The starting design was an antibody Fv set against a GIY-YIG domain-containing protein from Paenibacillaceae, with VH facing an acidic patch and VL lying on a largely hydrophobic surface.

Target sequence: MDSIQFHELFDDFGLVPSYDKPAVKAYCKEQRGKRGVYAMFDQNFQCLYVGCSIDLKGRLDDHLYCNKLKGHQGEVLFVGVRYVEELDVIERKYIRELNPKLNTFRYNY

Starting Fv: VH: EVQLVESGGGLVQPGGSLRLSCAASEITLSKYNMRWVRQAPGKGLEWVSDIRASGSIHYADSVKGRFSISRDNSKNTMYLQMSDLRAEDTAVYYCARGRRRGLPGMAVWGQGTTVTVSS VL: DIQMTQSPASLSASVGDRVTISCQASQDIFFFVNWYQHKPGRAPKLLIFDASILHTGVPSRFSGSGSGTHFTLTISSLQPEDIATYYCLQNANRLPTFGGGTKVEIK

In silico complex, binder last:
């Protein structure tokens, strides 16, 4: 992903490298109670995962701390977020546009 | 056109207090992350504080515990309450609008208001 | 804190010269850098955002490049109205930081 694509897709972002736990914790806390679509990226700007939540902190905690993003949490370097009410429509759009490496068809529930 | 107008600057003694205002037009201020940036005489630009659309608040270490940012949505105005003012707080203070999807961060600034902390 | 080290602190160049200003970040910040022009008595003016995107209304002689830790602002042909102090800003975390500034003068 380049900066032009990022500017057009995301409202907010955070550097969340696994080696900097305070930075990860601070970014996740900032997302408390926020509704939106998120995308996770590695050091090469490759999209790893796209998801959505009515509470982004809870979902990001699950990926980055608790559920280990299918064993790939150590590859995540930054997260982009779009704050939006229409979660399913925008999530599907971003999955199509970003072609995330780890998403599967079953996650469209 | 979007406009931000700062006010409330002036001369104040060390240890004193002052409240700055940033009134916005053509936008609903509460929908954006809003920031204060200052420039002391002969120095560079320094970020001071922000209040996010969510209501989350952050401060630079140099002002933490002394400055308080807030907003009044009914007046479409952001405030910076400055307390325990020191000579190093002498600066021009600007408000600016944070980034959003399709909108670059801090592309819109006010004209600035001057705070002088002197005996 | 992410530190932004800007160089040179000042420069003097002739009209028509190519001018390059550098910023170095203390850690990887991808493309999360903006460049500002600041003239005395005026608000700062955004030139370049997200390292390389030219802001609307900014002359095309301005360009930005870089990713990771090293970033540049280039003025391809310096004009008299470009006399100003230029700042980089990182916005990769909740504690944005400006570089120290580069004062550009015409000789």

Numbering is sequential along each chain, and residues without a VH or VL label are the target's. All structures and binding effects here were computed, not measured.

VH R52 formed salt bridges with D12 and E30, while VH R99 to G102 in CDR-H3 ran along the stretch from F6 to F13. VL F30, F31 and F32 covered a patch including F6, F13, F45 and F78, and CDR-L2 met the helix at S3 and I4.

The first mutant combined VH R52->Y, at those salt bridges, with VH R99->Q, where the arginine rested against F6 and F13. Due to these changes, the predicted interaction was badly undermined. The tyrosine only grazed D12, and the glutamine hydrogen-bonded to H7. Lost charge pairing was a likely cause, though neither change was tested alone.

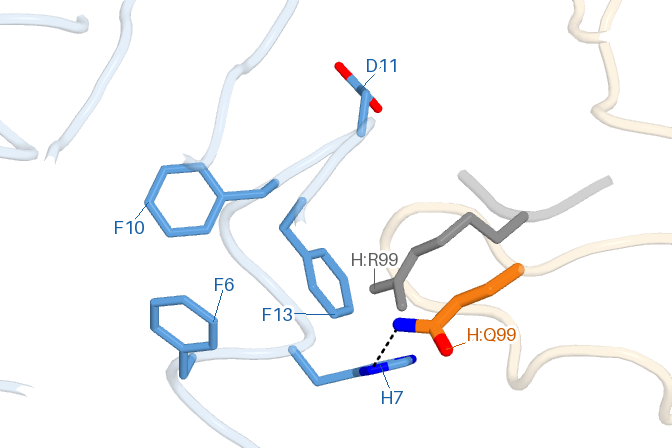
VH R99->Q near F6, H7 and F13, with the old side chain gray, the new one orange and target residues blue. In every panel, a dashed line is a polar contact in that particular model; the discussion ignores those that don't recur across predictions.

VH R99->K altered the same contact with F6 and F13, while VH R100->D replaced a salt-bridge partner of D11. Carrying both, the Fv was predicted to bind far more weakly than the current lead. The pose shifted, the lysine lay against H7, and the aspartate found no lasting partner. A carboxylate was probably unwelcome so close to D11.

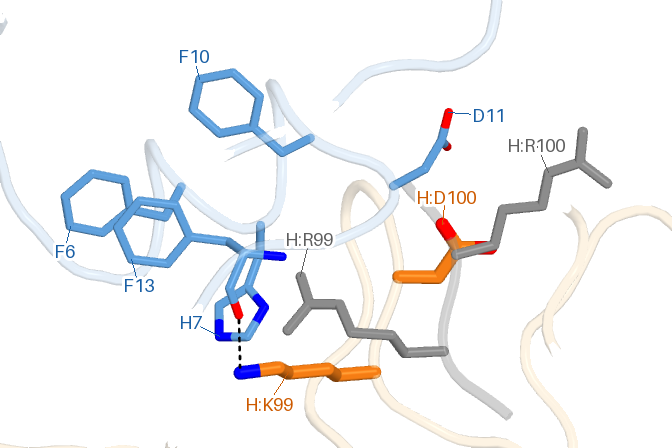
VH R99->K and VH R100->D beside F6, H7, D11 and F13.

VH G102 shared a backbone hydrogen bond with H7, and VL A92 brushed F13, G14 and L15. When it came to VH G102->N with VL A92->M, modelled binding got much worse. The asparagine kept that bond and reached E8, and the methionine leaned on L15, so the contacts did not explain the drop.

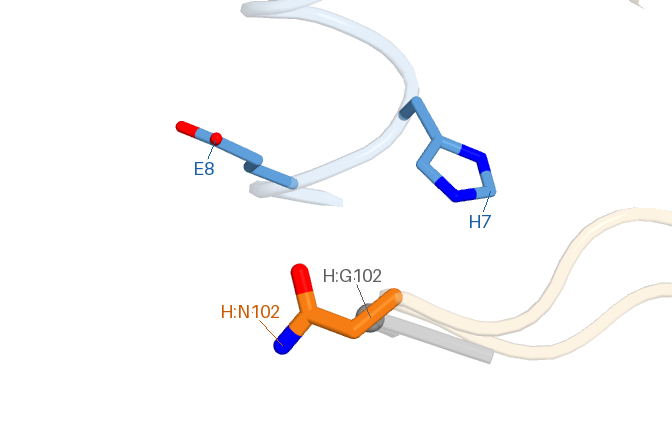
VH G102->N beside H7 and E8.

Next was VH S54->Y, at a serine resting on K34: predicted binding worsened. The tyrosine hydrogen-bonded to D11 and touched Y83, but the pose moved, breaking the salt bridges from VH R52 to E30 and VH R100 to D11. Fitting the ring in seemed to cost more than it returned.

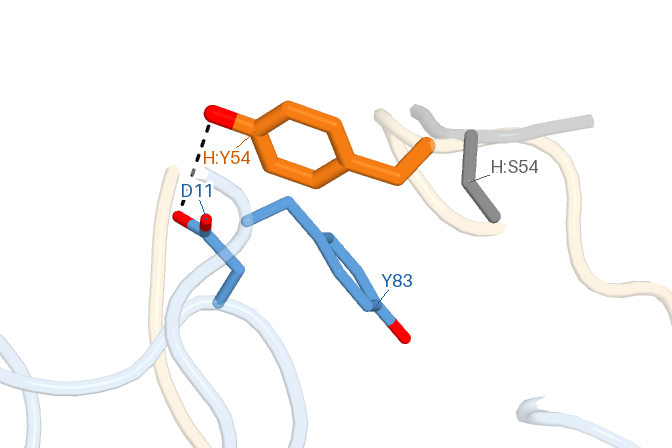
VH S54->Y near D11 and Y83, with the old binder superimposed on the new pose.

VH R52->K and VH R100->I replaced the arginines paired with D12, E30 and D11. These changes within the binding region disfavored binding in the model. The lysine only skimmed E30, and the isoleucine sat loosely by H7, F10 and D11. Lysine may have lacked arginine's reach, and isoleucine had no charge to offer.

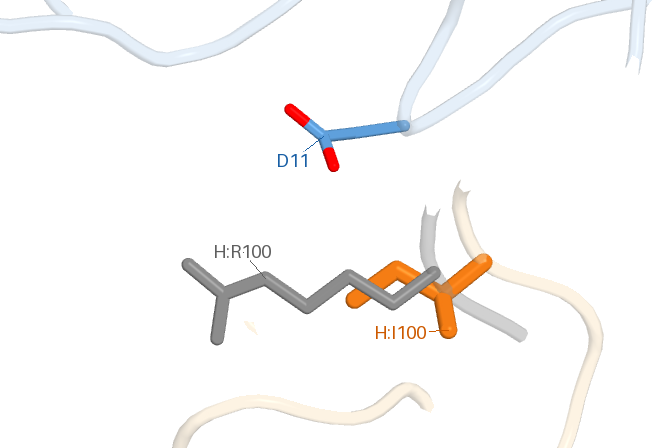
VH R100->I beside D11.

VL D50->A changed a residue with a backbone hydrogen bond to S3. In terms of predicted binding, it was a large step backward from the current lead. The mutant could not be placed reliably on the target, which suggested that the aspartate's side chain mattered too.

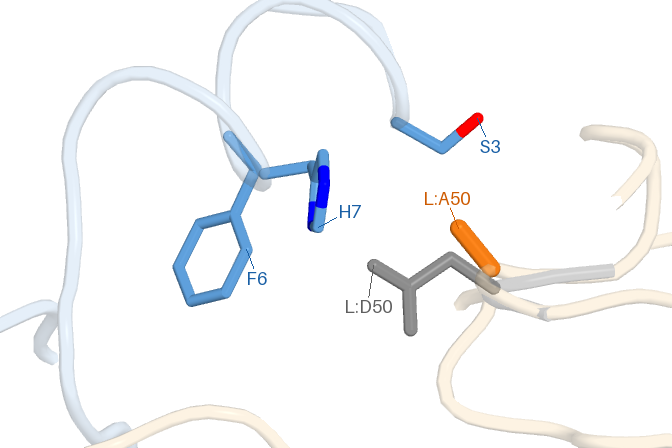
VL D50->A near S3, F6 and H7, with the mutant superimposed on the earlier pose.

VH I57->T altered a CDR-H2 residue with no consistent target contact. The computed interaction was essentially undisturbed by it. The threonine stayed off the target as well, probably the reason it mattered so little, and the change was not kept.

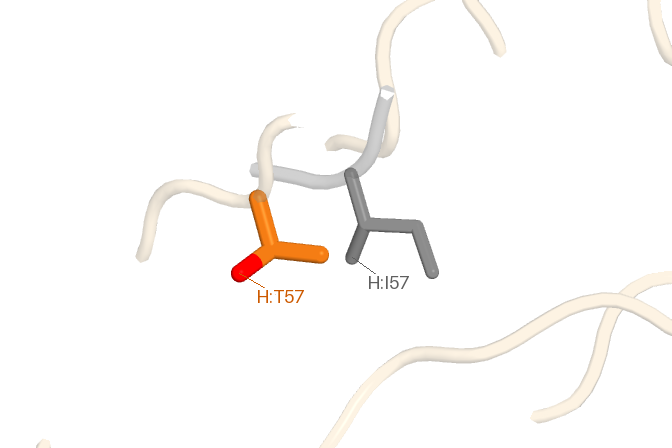
VH I57->T, with no target residue near enough to show.

VH L103->A shortened a side chain that grazed H7, and VL D50->G revisited the S3 contact. With this pair, the expected interaction was far weaker than the current lead's. The alanine made no stable contact, and the glycine hardly reached S3 and H7. The VH R52 bridge to E30 and VH R100 bridge to D11 also broke, hinting at a wider loosening.

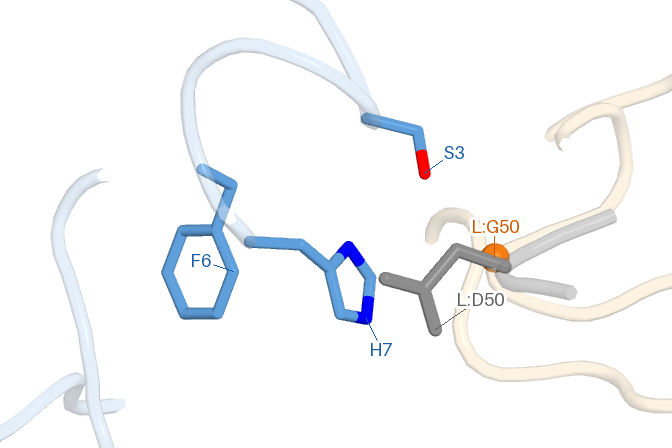
VL D50->G beside S3, F6 and H7.

VH R101 lay along E8 to D11, with a backbone hydrogen bond to D11, and sat close to the like-charged R82. As for VH R101->W, predicted binding got much worse. No dependable pose emerged. Any relief from repulsion was presumably outweighed by putting a rigid, uncharged ring near E8 and D11.

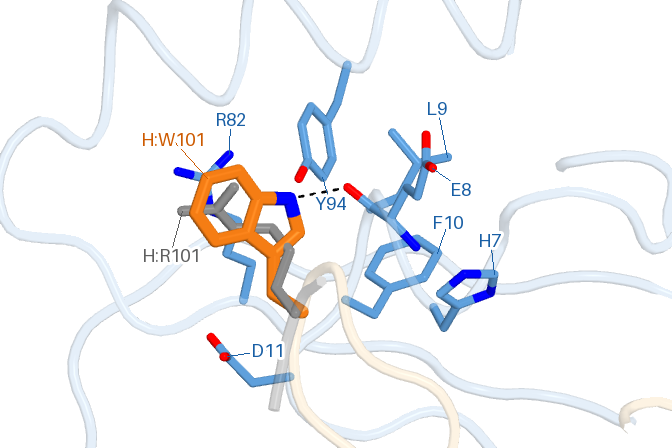
VH R101->W among E8, F10, D11 and R82.

Then came VH L103->H, at the light H7 contact, with VL F31->I, whose original ring touched D2, S3, F6 and F45: predicted binding improved. The histidine still only brushed H7, and the isoleucine retained just F45. The contacts did not account for the gain, and neither change could be credited alone. Both were carried forward in the current lead.

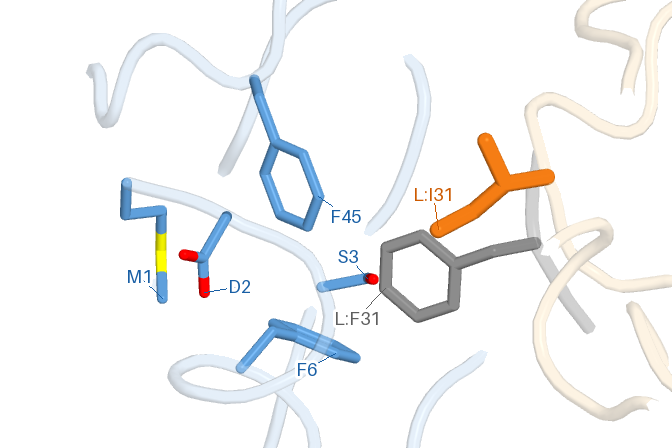
VL F31->I near D2, S3, F6 and F45.

In that lead, VL D50 touched S3 and H7 only lightly. VL D50->Y, within the binding region, strongly disfavored modelled binding. The ring pressed against S3, F6 and H7, while VH R99 lost its hold on F10 and F13. With both alanine and tyrosine faring poorly, the site appeared to need aspartate's compact polar group.

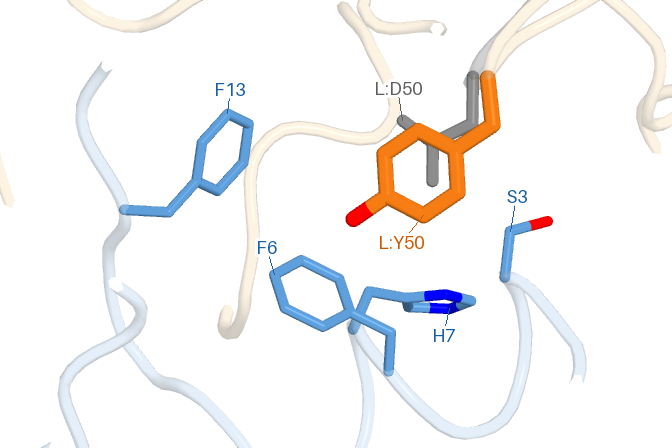
VL D50->Y beside S3, F6, H7 and F13.

VL F30->Y added a hydroxyl to a ring seated on F45, L77 and F78, and VL D50->G removed the side chain near S3 and H7. For predicted binding, this was a long step back from the current lead. The pose was too uncertain to read. Given the other results at VL D50, the glycine alone could have been responsible.

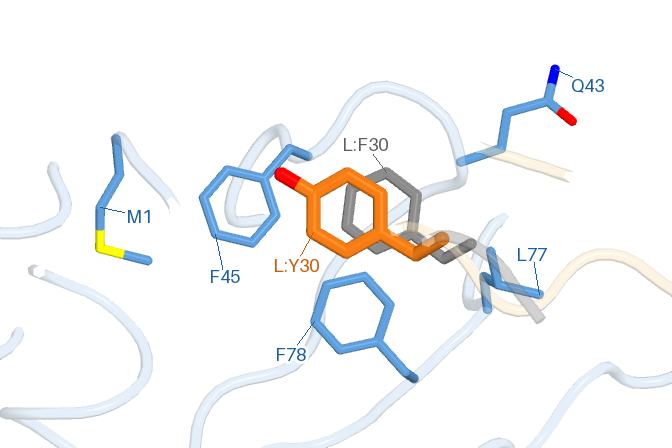
VL F30->Y near Q43, F45, L77 and F78.

VH N33->Y enlarged a CDR-H1 residue that scarcely reached D12. Due to this change, the predicted interaction was reinforced. The tyrosine lay against D12 and hydrogen-bonded to it, its length apparently closing a gap that asparagine left open. It joined the current lead.

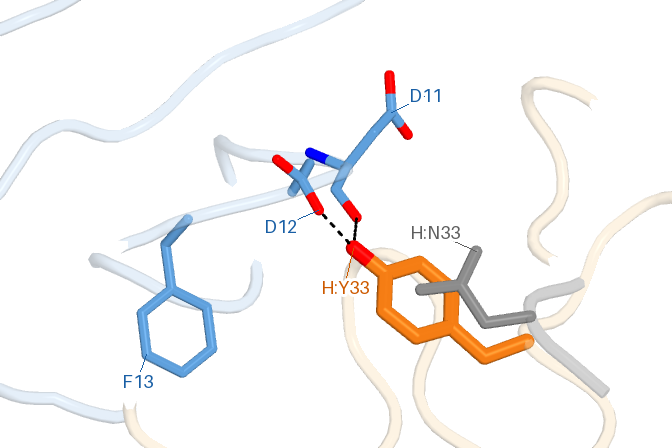
VH N33->Y beside D11, D12 and F13.

VH A53->I and the framework change VL F49->W both altered residues without stable contacts in this lead, though VL F49 had initially touched H7. Carrying them, the Fv formed a stronger predicted interaction than the current lead. The isoleucine met D11, and the tryptophan covered I4 and H7. Larger side chains plausibly filled unused space, though their shares could not be separated. Both were kept.

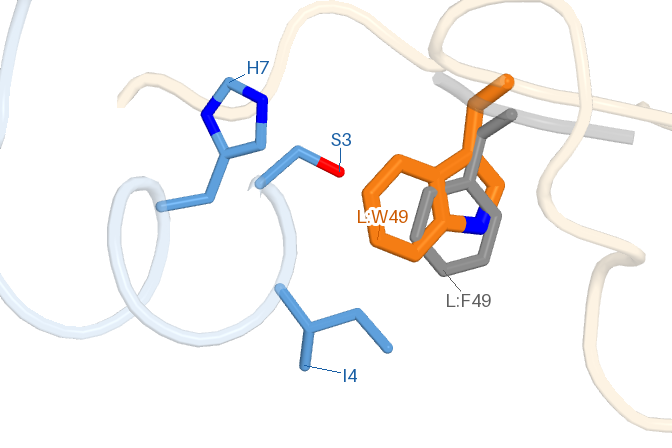
VL F49->W beside S3, I4 and H7.

VH L29 had no regular contact with the target. When it came to VH L29->I, computed binding stayed about where it was. The similarly hydrophobic isoleucine also stayed clear of the target, which probably explained this, and the lead was unchanged.

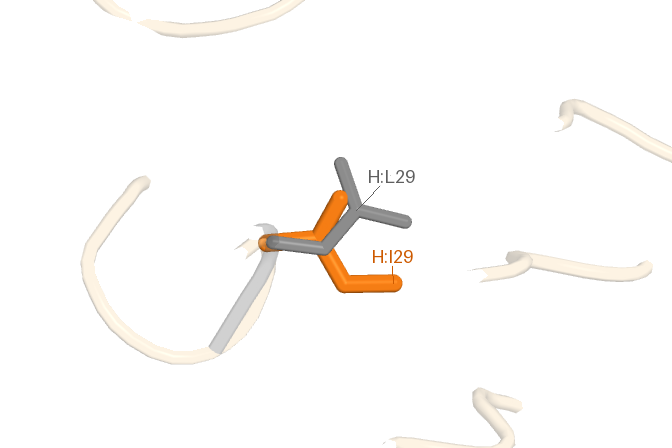
VH L29->I, with no target residue in drawing range.

VH I57->T was then retried on the updated lead, where the isoleucine still lacked a partner: predicted binding held. Threonine again found none, suggesting a peripheral position, and was not adopted.

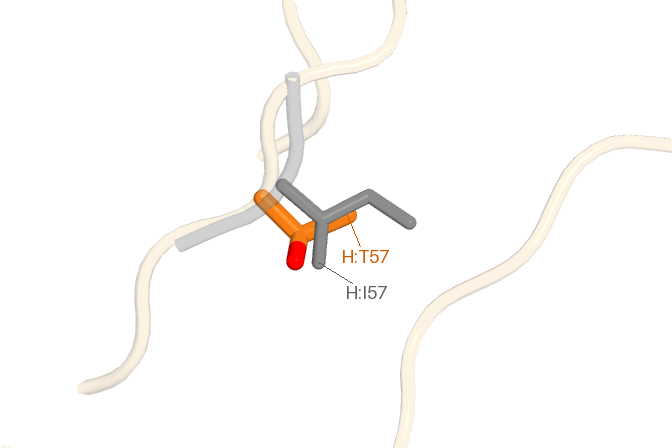
VH I57->T, with no target residue close enough to appear.

By now VH R101 bridged to D11 and touched E8, F10 and R82, while VL F30 covered Q43, F45, L77 and F78. VH R101->K with VL F30->V, both within the binding region, had a roughly neutral influence on predicted binding. The lysine kept E8 but lost the D11 bridge, and the valine gave up only Q43. Preserving charge at one site and hydrophobicity at the other may have sufficed. Neither was carried forward.

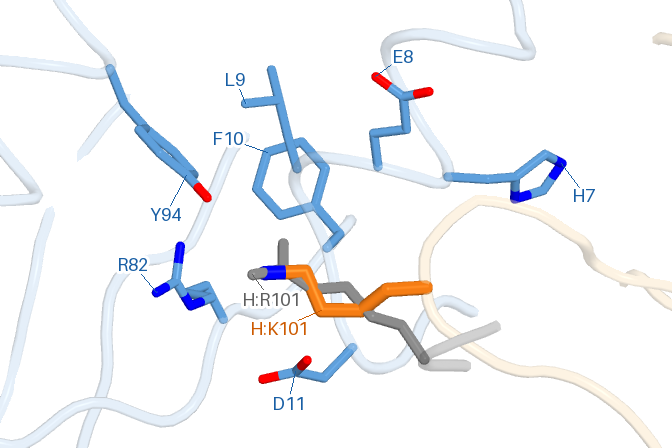
VH R101->K among E8, F10, D11 and R82.

VH G98->S added a side chain at a CDR-H3 position that did not engage the target. In terms of expected binding, it was neither a clear gain nor a loss. The serine made no lasting contact and seemed small enough to be tolerated, but was not kept.

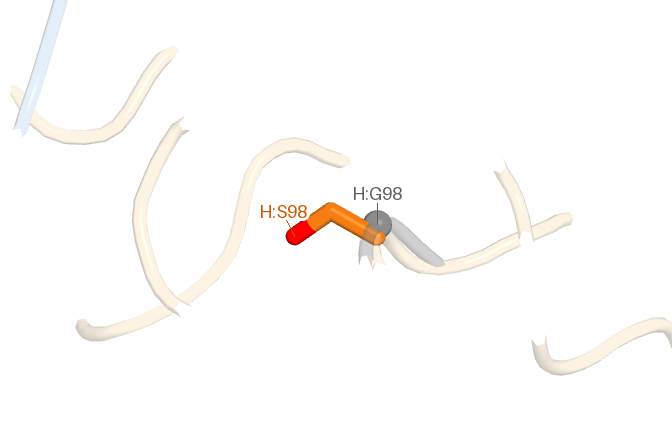
VH G98->S, with no target residue nearby to draw.

The best design overall carried VH N33->Y, A53->I and L103->H with VL F31->I and F49->W. It had a confidently modelled interface and was predicted to bind far better than the start.

Its sequence: VH: EVQLVESGGGLVQPGGSLRLSCAASEITLSKYYMRWVRQAPGKGLEWVSDIRISGSIHYADSVKGRFSISRDNSKNTMYLQMSDLRAEDTAVYYCARGRRRGHPGMAVWGQGTTVTVSS VL: DIQMTQSPASLSASVGDRVTISCQASQDIFIFVNWYQHKPGRAPKLLIWDASILHTGVPSRFSGSGSGTHFTLTISSLQPEDIATYYCLQNANRLPTFGGGTKVEIK

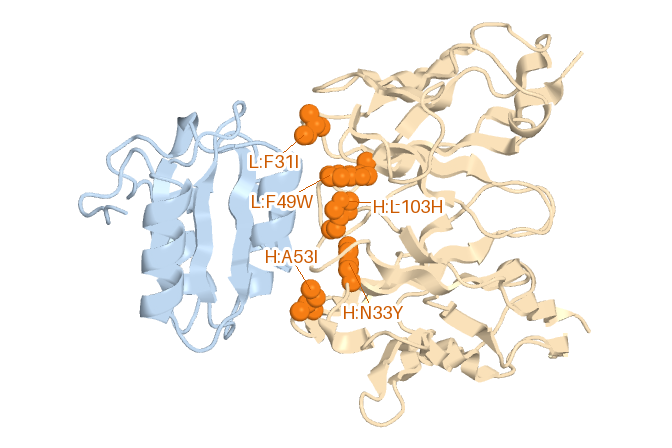
The whole final complex, with the target pale blue, the binder pale orange and side chains that differ from the start as orange spheres.

The predictions favored long, positive side chains facing the target's acids: VH R52 at D12 and E30, VH R100 at E8, and VH R101 at D11, although lysine was tolerated there in a pair. They also favored hydrophobic residues at VL 30 to 32 over F13, F45, L77 and F78, and aspartate at VL 50, which ended up hydrogen-bonded to S3 and H7.

The only gain from a single change was tyrosine at VH 33, though its D12 contact was not evident in the final model. The others came in pairs: VH I53 on D11 with VL W49 on I4 and H7, and VH H103 by H7 with VL I31 on F45. The predictions argued against replacing VL D50, placing large aromatics at VH 54 or 101, and, on the evidence of paired changes only, giving up VH R52, R99, R100 or G102.